Target, fumarylpyruvate hydrolase: MTNIQNIYCVGRNYVLHAKELNNKVPTSPFLFSKPSHALVEAAGQEVLLPGDRGSVHYEVELVVRIGKSYKKGMTVDELVDQMAIGIDFTLRDVQTELKKKAYPWLLAKGFPNSALLSRFVDFPGEEECKKGNFALVKNGEQVQLGNIKNLIFDLQTIIDFTSVHFGLGEGDIIFTGTPEGVGEIKNGDELSLLWKEEVLGQCSIKLG

Starting binder, a nanobody numbered sequentially along its chain: EVQLVESGGGLVQAGGSLRLSCVASGITYGIYYMAWYRQPPGNERDWVATIIREKILYADSVKGRFTVSRDNAKNTLYLQMNSLEPEDTATYYCWDIIELIWGQGTLVTVSS

Predicted structure:
């Protein structure tokens, strides 16, 4: 995972996920970020997550990597060079308290190992990505299944919005949102990240 | 400076039609990322329709009666409203999803 720069994340970007949490669909892309220290590769190892700060939830997401500096008018296919499947780990009880105070979510979203990534593969183009599903398998059971055809704000909207308000350049990555089926991580959980039925990354979880 | 100006509202009898316009100026990405909302008197602003490039989505309450279109040469978004009902009475707003800008709104009143 060399040369990853900014880590942008899009929230509430699947209708069924918004519905399962009884949230209204946002009027525009809803972004937050994670520090670079949050990155971890799912390379078969044990991944340490906080075990003393309430529940930790998984959120499987398709992740795109920006391959060059943004220029207005560039398409997704011109700008994105690689993709991965990732998990946006979330300290859910912490997030609930932050929401009550109308505070930013960094404490709940930006902790070490909270941006889990599979290996990257070549980005096949937006239309080809719509033909494939990504998934999370936990302890042998598929717990989330997603497809970017179901994004509320599609990849082109996300890159245009992010560029206008925050900037986009080579090495930036974007977690593009999670489908329904989020849930709690438990100590010893075994996770597999799938793209088109192929495992792109695996790890086990240790809560400590 | 980005501005959105709605027009075409007015008083219409139930069963009638209106076409709303939203003229955009100063925008960077054209009118490819737009939405229509409406605010009935004394109520919250409700989603009506969204157009993101070629994809158009409608709220269930307006499907089959309302149509969104755009004229890129004029930077204008349209909302064609047919078979209007008194429940459609509201101030209608256009929203630019990228620029985060609302128009000032245009009032539609549907009488029975």
């Amino acid at each position: 995972m060399t040369n990853i720069q900014n880590i942008y994340c899009v929230g509430r970007n699947y209708v069924l996920h918004a519905k399962e949490l009884n949230n209204k669909v946002p009027t525009s892309p809803f972004l937050f970020s994670k520090p670079s220290h949050a990155l971890v590769e799912a390379a078969g190892q044990e991944v340490l997550l906080p075990g003393d700060r309430g529940s930790v939830h998984y959120e499987v997401e398709l992740v795109v990597r920006i391959g060059k500096s943004y220029k207005k008018g560039m398409t997704v296919d011109e700008l994105v060079d690689q993709m991965a499947i990732g998990i946006d780990f979330t300290l859910r009880d912490v997030q609930t308290e932050l929401k009550k105070k109308a505070y930013p979510w960094l404490l709940a979203k930006g902790f070490p190992n909270s941006a889990l990534l599979s290996r990257f593969v070549d980005f096949p183009g937006e239309e080809e990505c719509k033909k494939g599903n990504f998934a999370l398998v936990k302890n042998g059971e598929q717990v989330q299944l997603g497809n970017i055809k179901n994004l509320i704000f599609d990849l082109q909207t996300i890159i245009d919005f992010t560029s206008v308000h925050f900037g986009l350049g080579e090495g930036d990555i974007i977690f593009t949102g999670t489908p329904e089926g989020v849930g709690e991580i438990k100590n010893g959980d075994e996770l597999s990240l799938l793209w088109k039925e192929e495992v792109l990354g695996q790890c086990s979880i240790k809560l400590g | 400076e980005v501005q959105l100006v709605e027009s075409g509202g007015g008083l219409v009898q139930a069963g009638g039609s209106l076409r709303l316009s939203c003229v955009a100026s100063g925008i960077t990405y054209g009118i490819y990322y737009m939405a229509w909302y409406r605010q009935p008197p004394g109520n919250e602003r409700d989603w009506v329709a969204t157009i993101i490039r070629e994809k158009i989505l409608y709220a269930d309450s307006v499907k089959g009666r309302f149509t969104v279109s755009r004229d890129n040469a004029k930077n204008t978004l349209y909302l064609q409203m047919n078979s209007l009902e008194p429940e459609d009475t509201a101030t209608y707003y256009c929203w630019d999803i990228i620029e985060l800008i609302w128009g000032q709104g245009t009032l539609v009143t549907v009488s029975s």

The site on the target combined helical residues Q156, T157, D160, F161, V164 and H165 with loop residues K24, T27, S28, P29, Y70, K72, F153 and D154. The nanobody met it with all three CDR loops and part of its framework. All structures and outcomes here were computed by structure prediction, not measured, and real binding may differ. Each variant was built on and compared with the working design, the best one up to that point.

## Variant 1: Y29H

Swapping Y29H into CDR1 diminished predicted affinity relative to the working design. The binder's tyrosine had hydrogen-bonded to target Y70 and rested against K72, D160 and V164. Histidine kept no lasting contact, suggesting that its smaller, more polar ring suited this surface poorly.

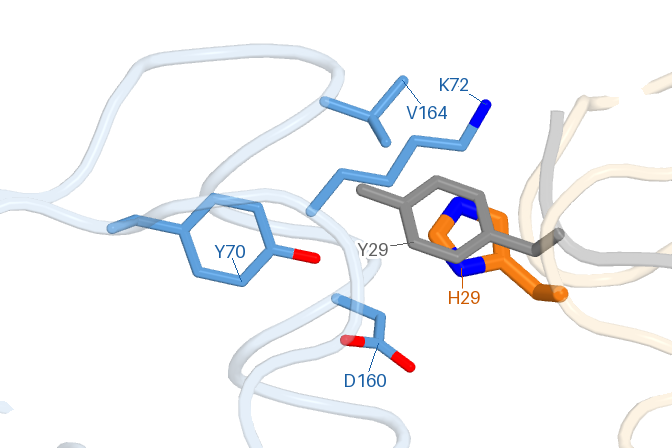
Y29H beside target Y70, K72, D160 and V164, with the old side chain gray, the new one orange and target residues blue. Throughout, dashed lines are the polar contacts of just the one model drawn; the description keeps to bonds found in a majority of the models.

## Variant 2: Y29A

The model indicated that Y29A weakened the interface. Alanine lost the tyrosine's contacts, and neighboring binder T28 lost its backbone hydrogen bond to target K72. A new bond from binder K55 to the target's K149 backbone apparently could not make up for the missing ring.

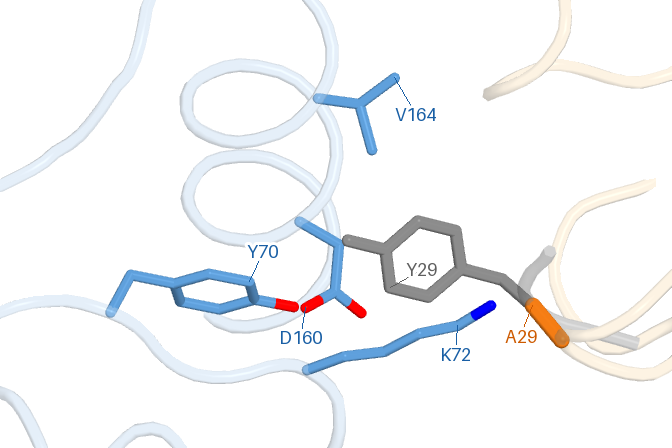
Y29A with target Y70, K72, D160 and V164.

## Variant 3: I52R

With I52R in CDR2, expected binding was on par with the working design's. Arginine traded isoleucine's packing against target F153 for a hydrogen bond to the I152 backbone, while binder R53 switched its salt bridge from target D154 to D160. Gains and losses may have balanced, and the swap was not kept.

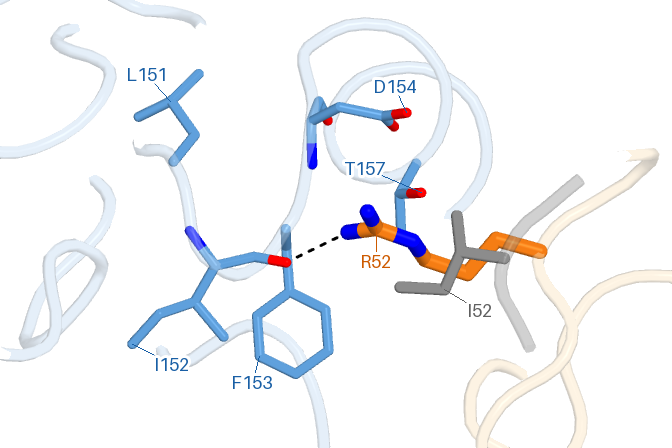
I52R with target L151, I152, F153, D154 and T157.

## Variant 4: I97V/L100Y

The CDR3 pair I97V/L100Y seemed, in the model, to lower affinity. Valine preserved isoleucine's contacts with target S28 and F153. Tyrosine stayed against target F161, as leucine had, but exchanged H165 for S28, and binder E44 lost its salt bridge to target K24. The contacts cast more suspicion on L100Y, though neither swap was tried alone.

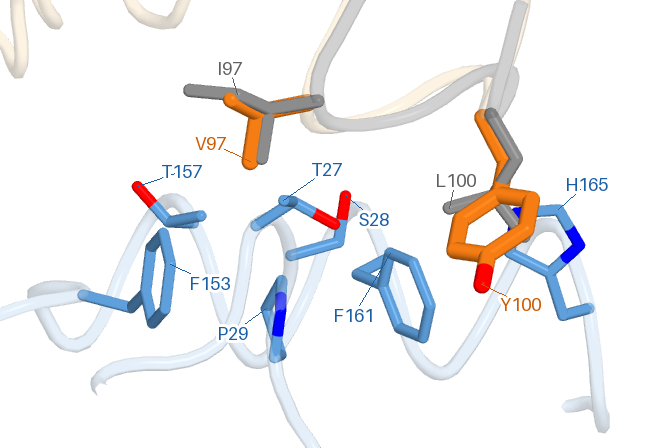
I97V/L100Y with target T27, S28, P29, F153, T157, F161 and H165.

## Variant 5: L100Q

Under L100Q, predicted affinity was severely compromised. Leucine had lain against the rings of target F161 and H165; with glutamine, the model could not place the binder reliably. New contacts therefore could not be read, but a polar amide was plausibly a poor substitute for hydrocarbon against these rings.

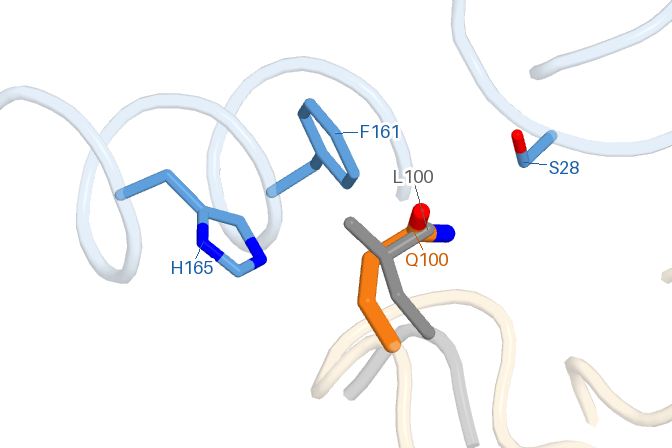
L100Q with target S28, F161 and H165.

## Variant 6: E54S

The affinity of E54S was estimated to be close to the working design's. Neither glutamate nor serine at this CDR2 position engaged the target persistently, so the negative charge appeared dispensable. The working design stayed unchanged.

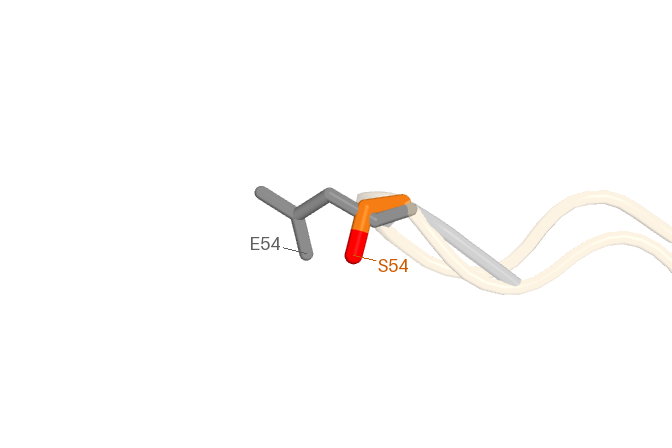
E54S, with no target residue close enough to draw.

## Variant 7: W95S

W95S, in CDR3, left predicted affinity diminished. Tryptophan had covered target T27 and formed hydrogen bonds with its backbone and with S28, none of which serine maintained. Binder Y37 and W47 made new contacts with T27, but the binder's polar links to target K24, K72 and D160 disappeared. The large indole may have helped seat the whole nanobody.

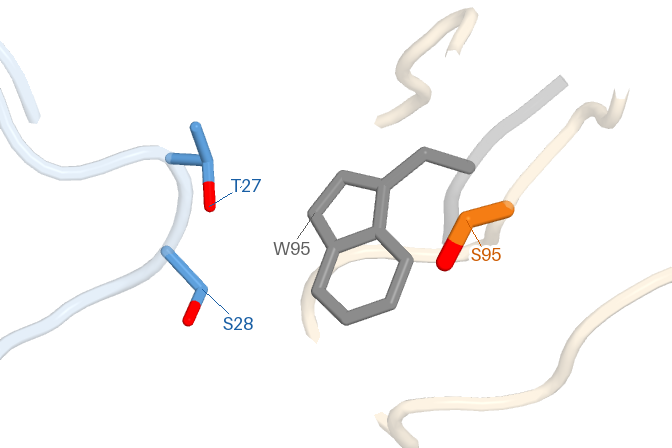
W95S with target T27 and S28.

## Variant 8: Y33H

According to the model, Y33H in CDR1 left the interface about as strong as before. Tyrosine had leaned on target T157 and hydrogen-bonded to D160; histidine kept the T157 packing and hydrogen-bonded to that residue instead. A different polar ring thus seemed adequate, even though binder Y29 lost its bond to target Y70. The swap was not adopted.

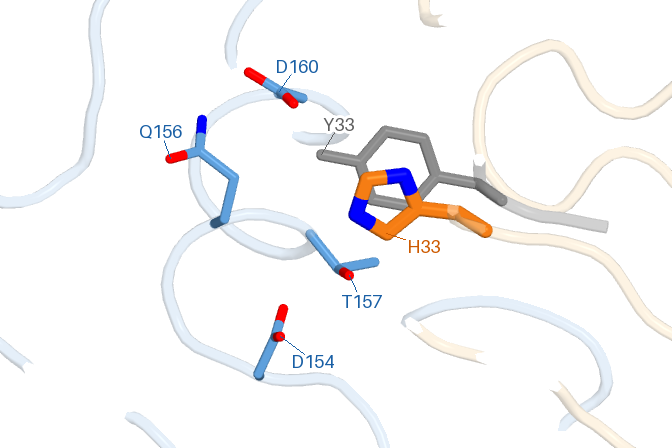
Y33H with target D154, Q156, T157 and D160.

## Variant 9: W95L

For W95L, binding was expected to be weaker than the working design's. Leucine only grazed target T27 and had no side-chain group capable of tryptophan's hydrogen bonding. The same links to target K24, K72 and D160 vanished as with serine, so hydrophobic character alone appeared insufficient.

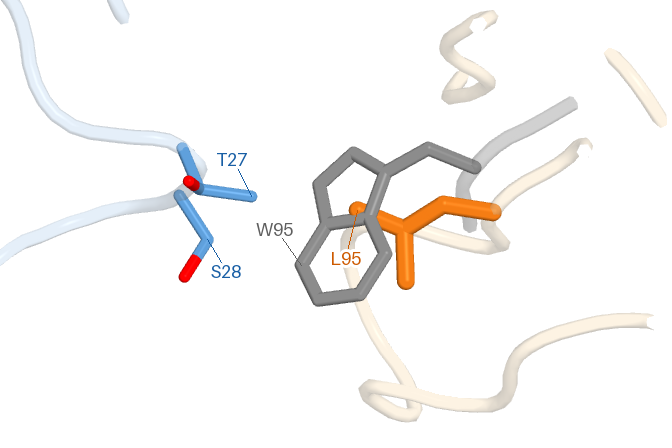
W95L with target T27 and S28.

## Variant 10: M34I

M34I, in CDR1, appeared to raise the computed affinity. Neither residue held a contact with the target. Elsewhere, binder Y33 gained packing against target D160 and binder R53 a hydrogen bond to T157, while binder Y29 left V164. Position 34 usually points into a nanobody's core, so the branched side chain may have repositioned the loops from within. M34I joined the working design.

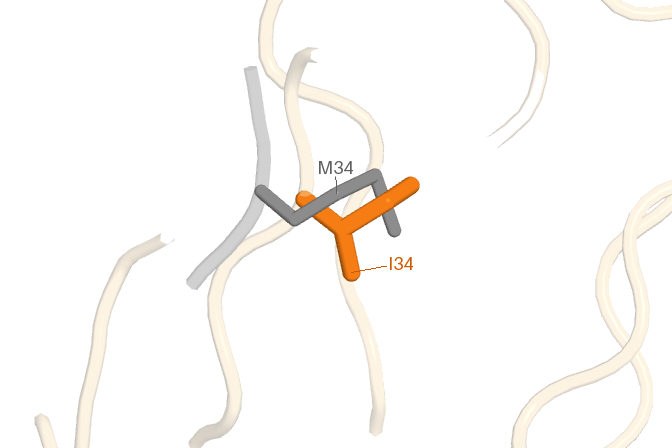
M34I, with no target residue near enough to show.

## Variant 11: I52L

With I52L, predicted affinity was essentially unaltered. In the updated working design, isoleucine only brushed target F153 and T157, whereas leucine settled against F153. Like the arginine result, this suggested that packing here mattered little, and isoleucine stayed.

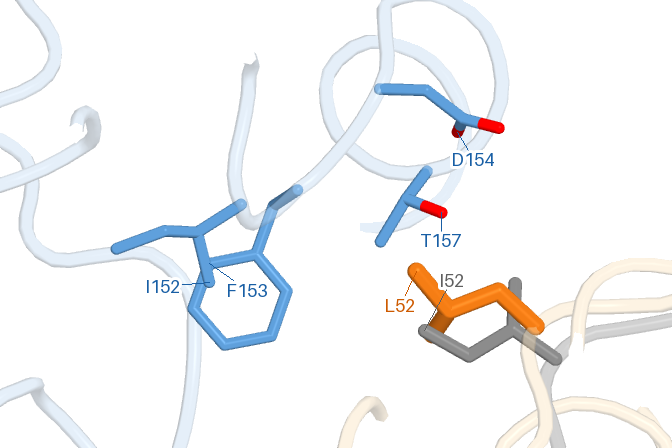
I52L with target I152, F153, D154 and T157.

## Variant 12: Y33I

The affinity of Y33I was estimated to be far below the working design's. Isoleucine still met target T157 but lost both packing and hydrogen bonding with D160, and the binder's polar links to target K24, Y70 and K72 broke. Since histidine had managed without the D160 bond, the likelier problem was losing a flat ring able to hydrogen-bond at all.

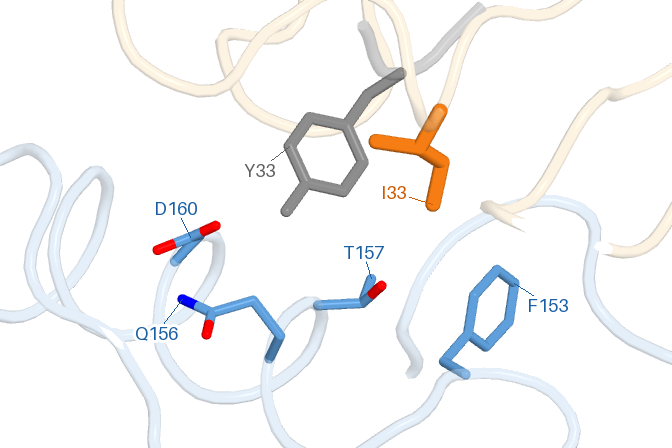
Y33I with target F153, Q156, T157 and D160.

## Variant 13: Y29F

Y29F improved predicted affinity over the working design. Removing the hydroxyl cost the hydrogen bonds tyrosine was then making to target Y70 and D160, yet phenylalanine stayed against K72 and D160 and regained V164. Together with the histidine and alanine results, this pointed to the nonpolar six-membered ring as the useful part. The hydroxyl's bonds may not have repaid the cost of shedding water. Y29F was carried forward alongside M34I.

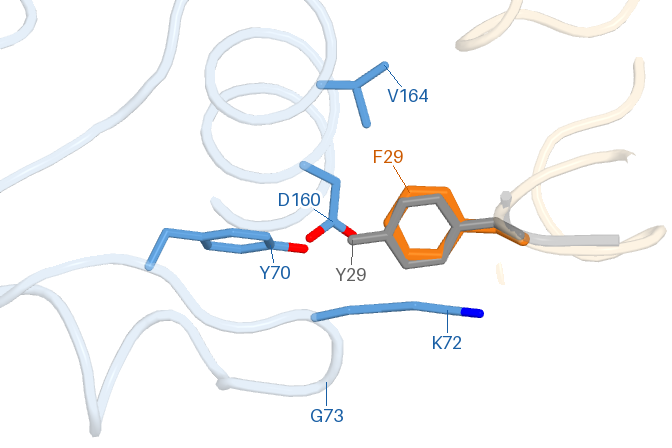
Y29F with target Y70, K72, G73, D160 and V164.

## Variant 14: W95Q

The model indicated that W95Q greatly weakened the interface. Although glutamine can hydrogen-bond, it retained none of tryptophan's hold on target T27 and S28. Binder F29 also lost target K72, and E44 lost K24. Across the replacements, neither polarity nor hydrophobicity substituted for an indole offering both on a broad, rigid frame.

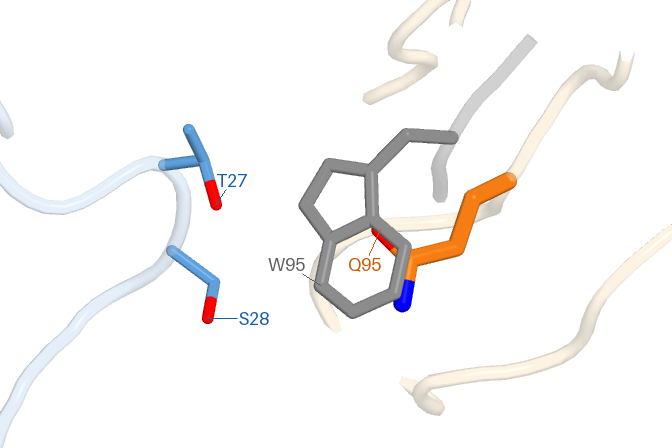
W95Q with target T27 and S28.

## Variant 15: Y33T

For Y33T, weaker binding than the working design's was expected. Threonine made only glancing contact with target T157 and none with D160, while binder T28 and F29 lost contacts with target K72. Its hydroxyl probably sat on too short a side chain to replace a polar ring. The contacts did not explain why the drop was smaller than with isoleucine.

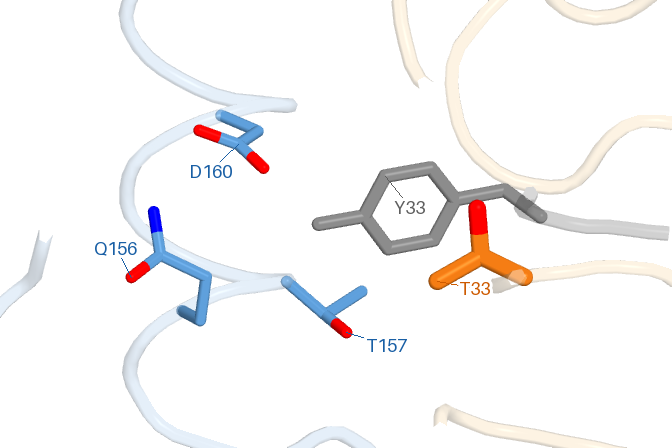
Y33T with target Q156, T157 and D160.

## Variant 16: I31L/E99D

Together, I31L in CDR1 and E99D in CDR3 seemed to give higher modelled affinity. Position 31 stayed clear of the target with either side chain. Aspartate just reached target V164, which glutamate had not engaged, and binder T28 lost its packing against target K72. These small shifts did not explain the gain, and neither swap could be credited alone. Both entered the working design.

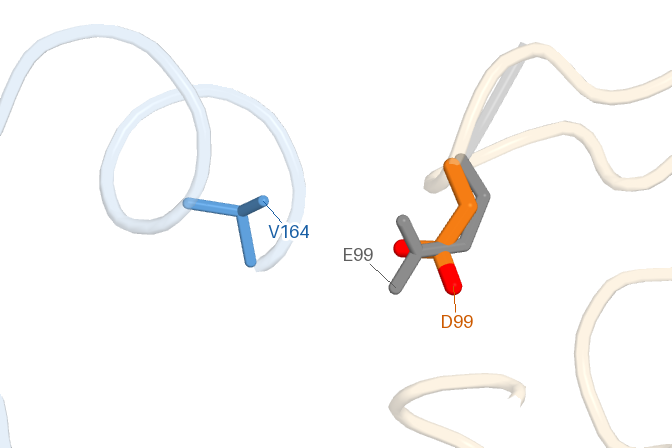
The E99D swap with target V164.

## Variant 17: I98L

I98L, in CDR3, diminished predicted affinity relative to the working design. Leucine kept the backbone hydrogen bond to target H165 and the packing against D160 and F161, but lost V164. Because the two side chains are isomers, the position of the branch probably decided the fit against this helix. Isoleucine was retained.

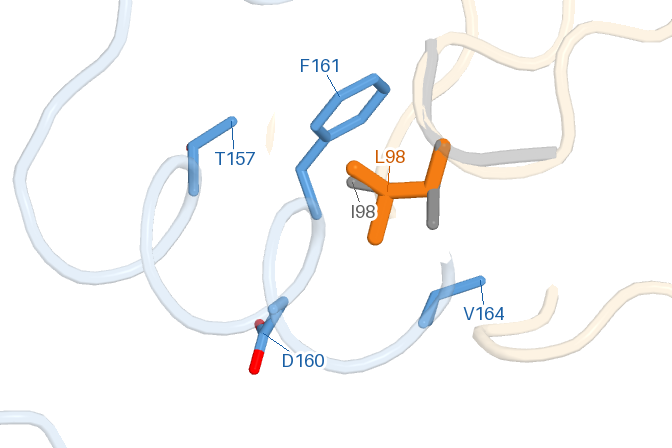
I98L with target T157, D160, F161 and V164.

## The final design and the target's preferences

The best design overall carried Y29F/I31L/M34I/E99D. Its predicted binding was far better than the starting nanobody's, and its interface was modelled with confidence.

Final sequence: EVQLVESGGGLVQAGGSLRLSCVASGITFGLYYIAWYRQPPGNERDWVATIIREKILYADSVKGRFTVSRDNAKNTLYLQMNSLEPEDTATYYCWDIIDLIWGQGTLVTVSS

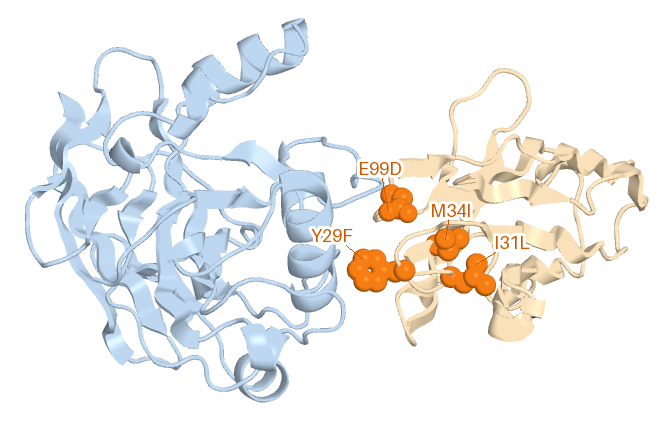
The final complex, with the target pale blue, the binder pale orange and side chains differing from the start as orange spheres.

The predictions favored an interface carried by binder positions 29, 33, 95, 98 and 100. Position 29 preferred a nonpolar phenyl ring against target K72 and D160. Position 33 needed a ring capable of hydrogen bonding, tyrosine or histidine, over target T157, and position 95 needed tryptophan at target T27 and S28. Isoleucine at 98 and leucine at 100 suited the helical face around target F161 and H165.

Binder E44 and R53 formed salt bridges with target K24 and D154, but were never swapped, so their value remained untested. Positions 52 and 54 tolerated the changes tried. Away from the main contacts, the predictions favored isoleucine at 34 and the I31L/E99D pair. They argued against histidine or alanine at 29, short branched side chains at 33, smaller replacements for W95, leucine at 98 and glutamine at 100.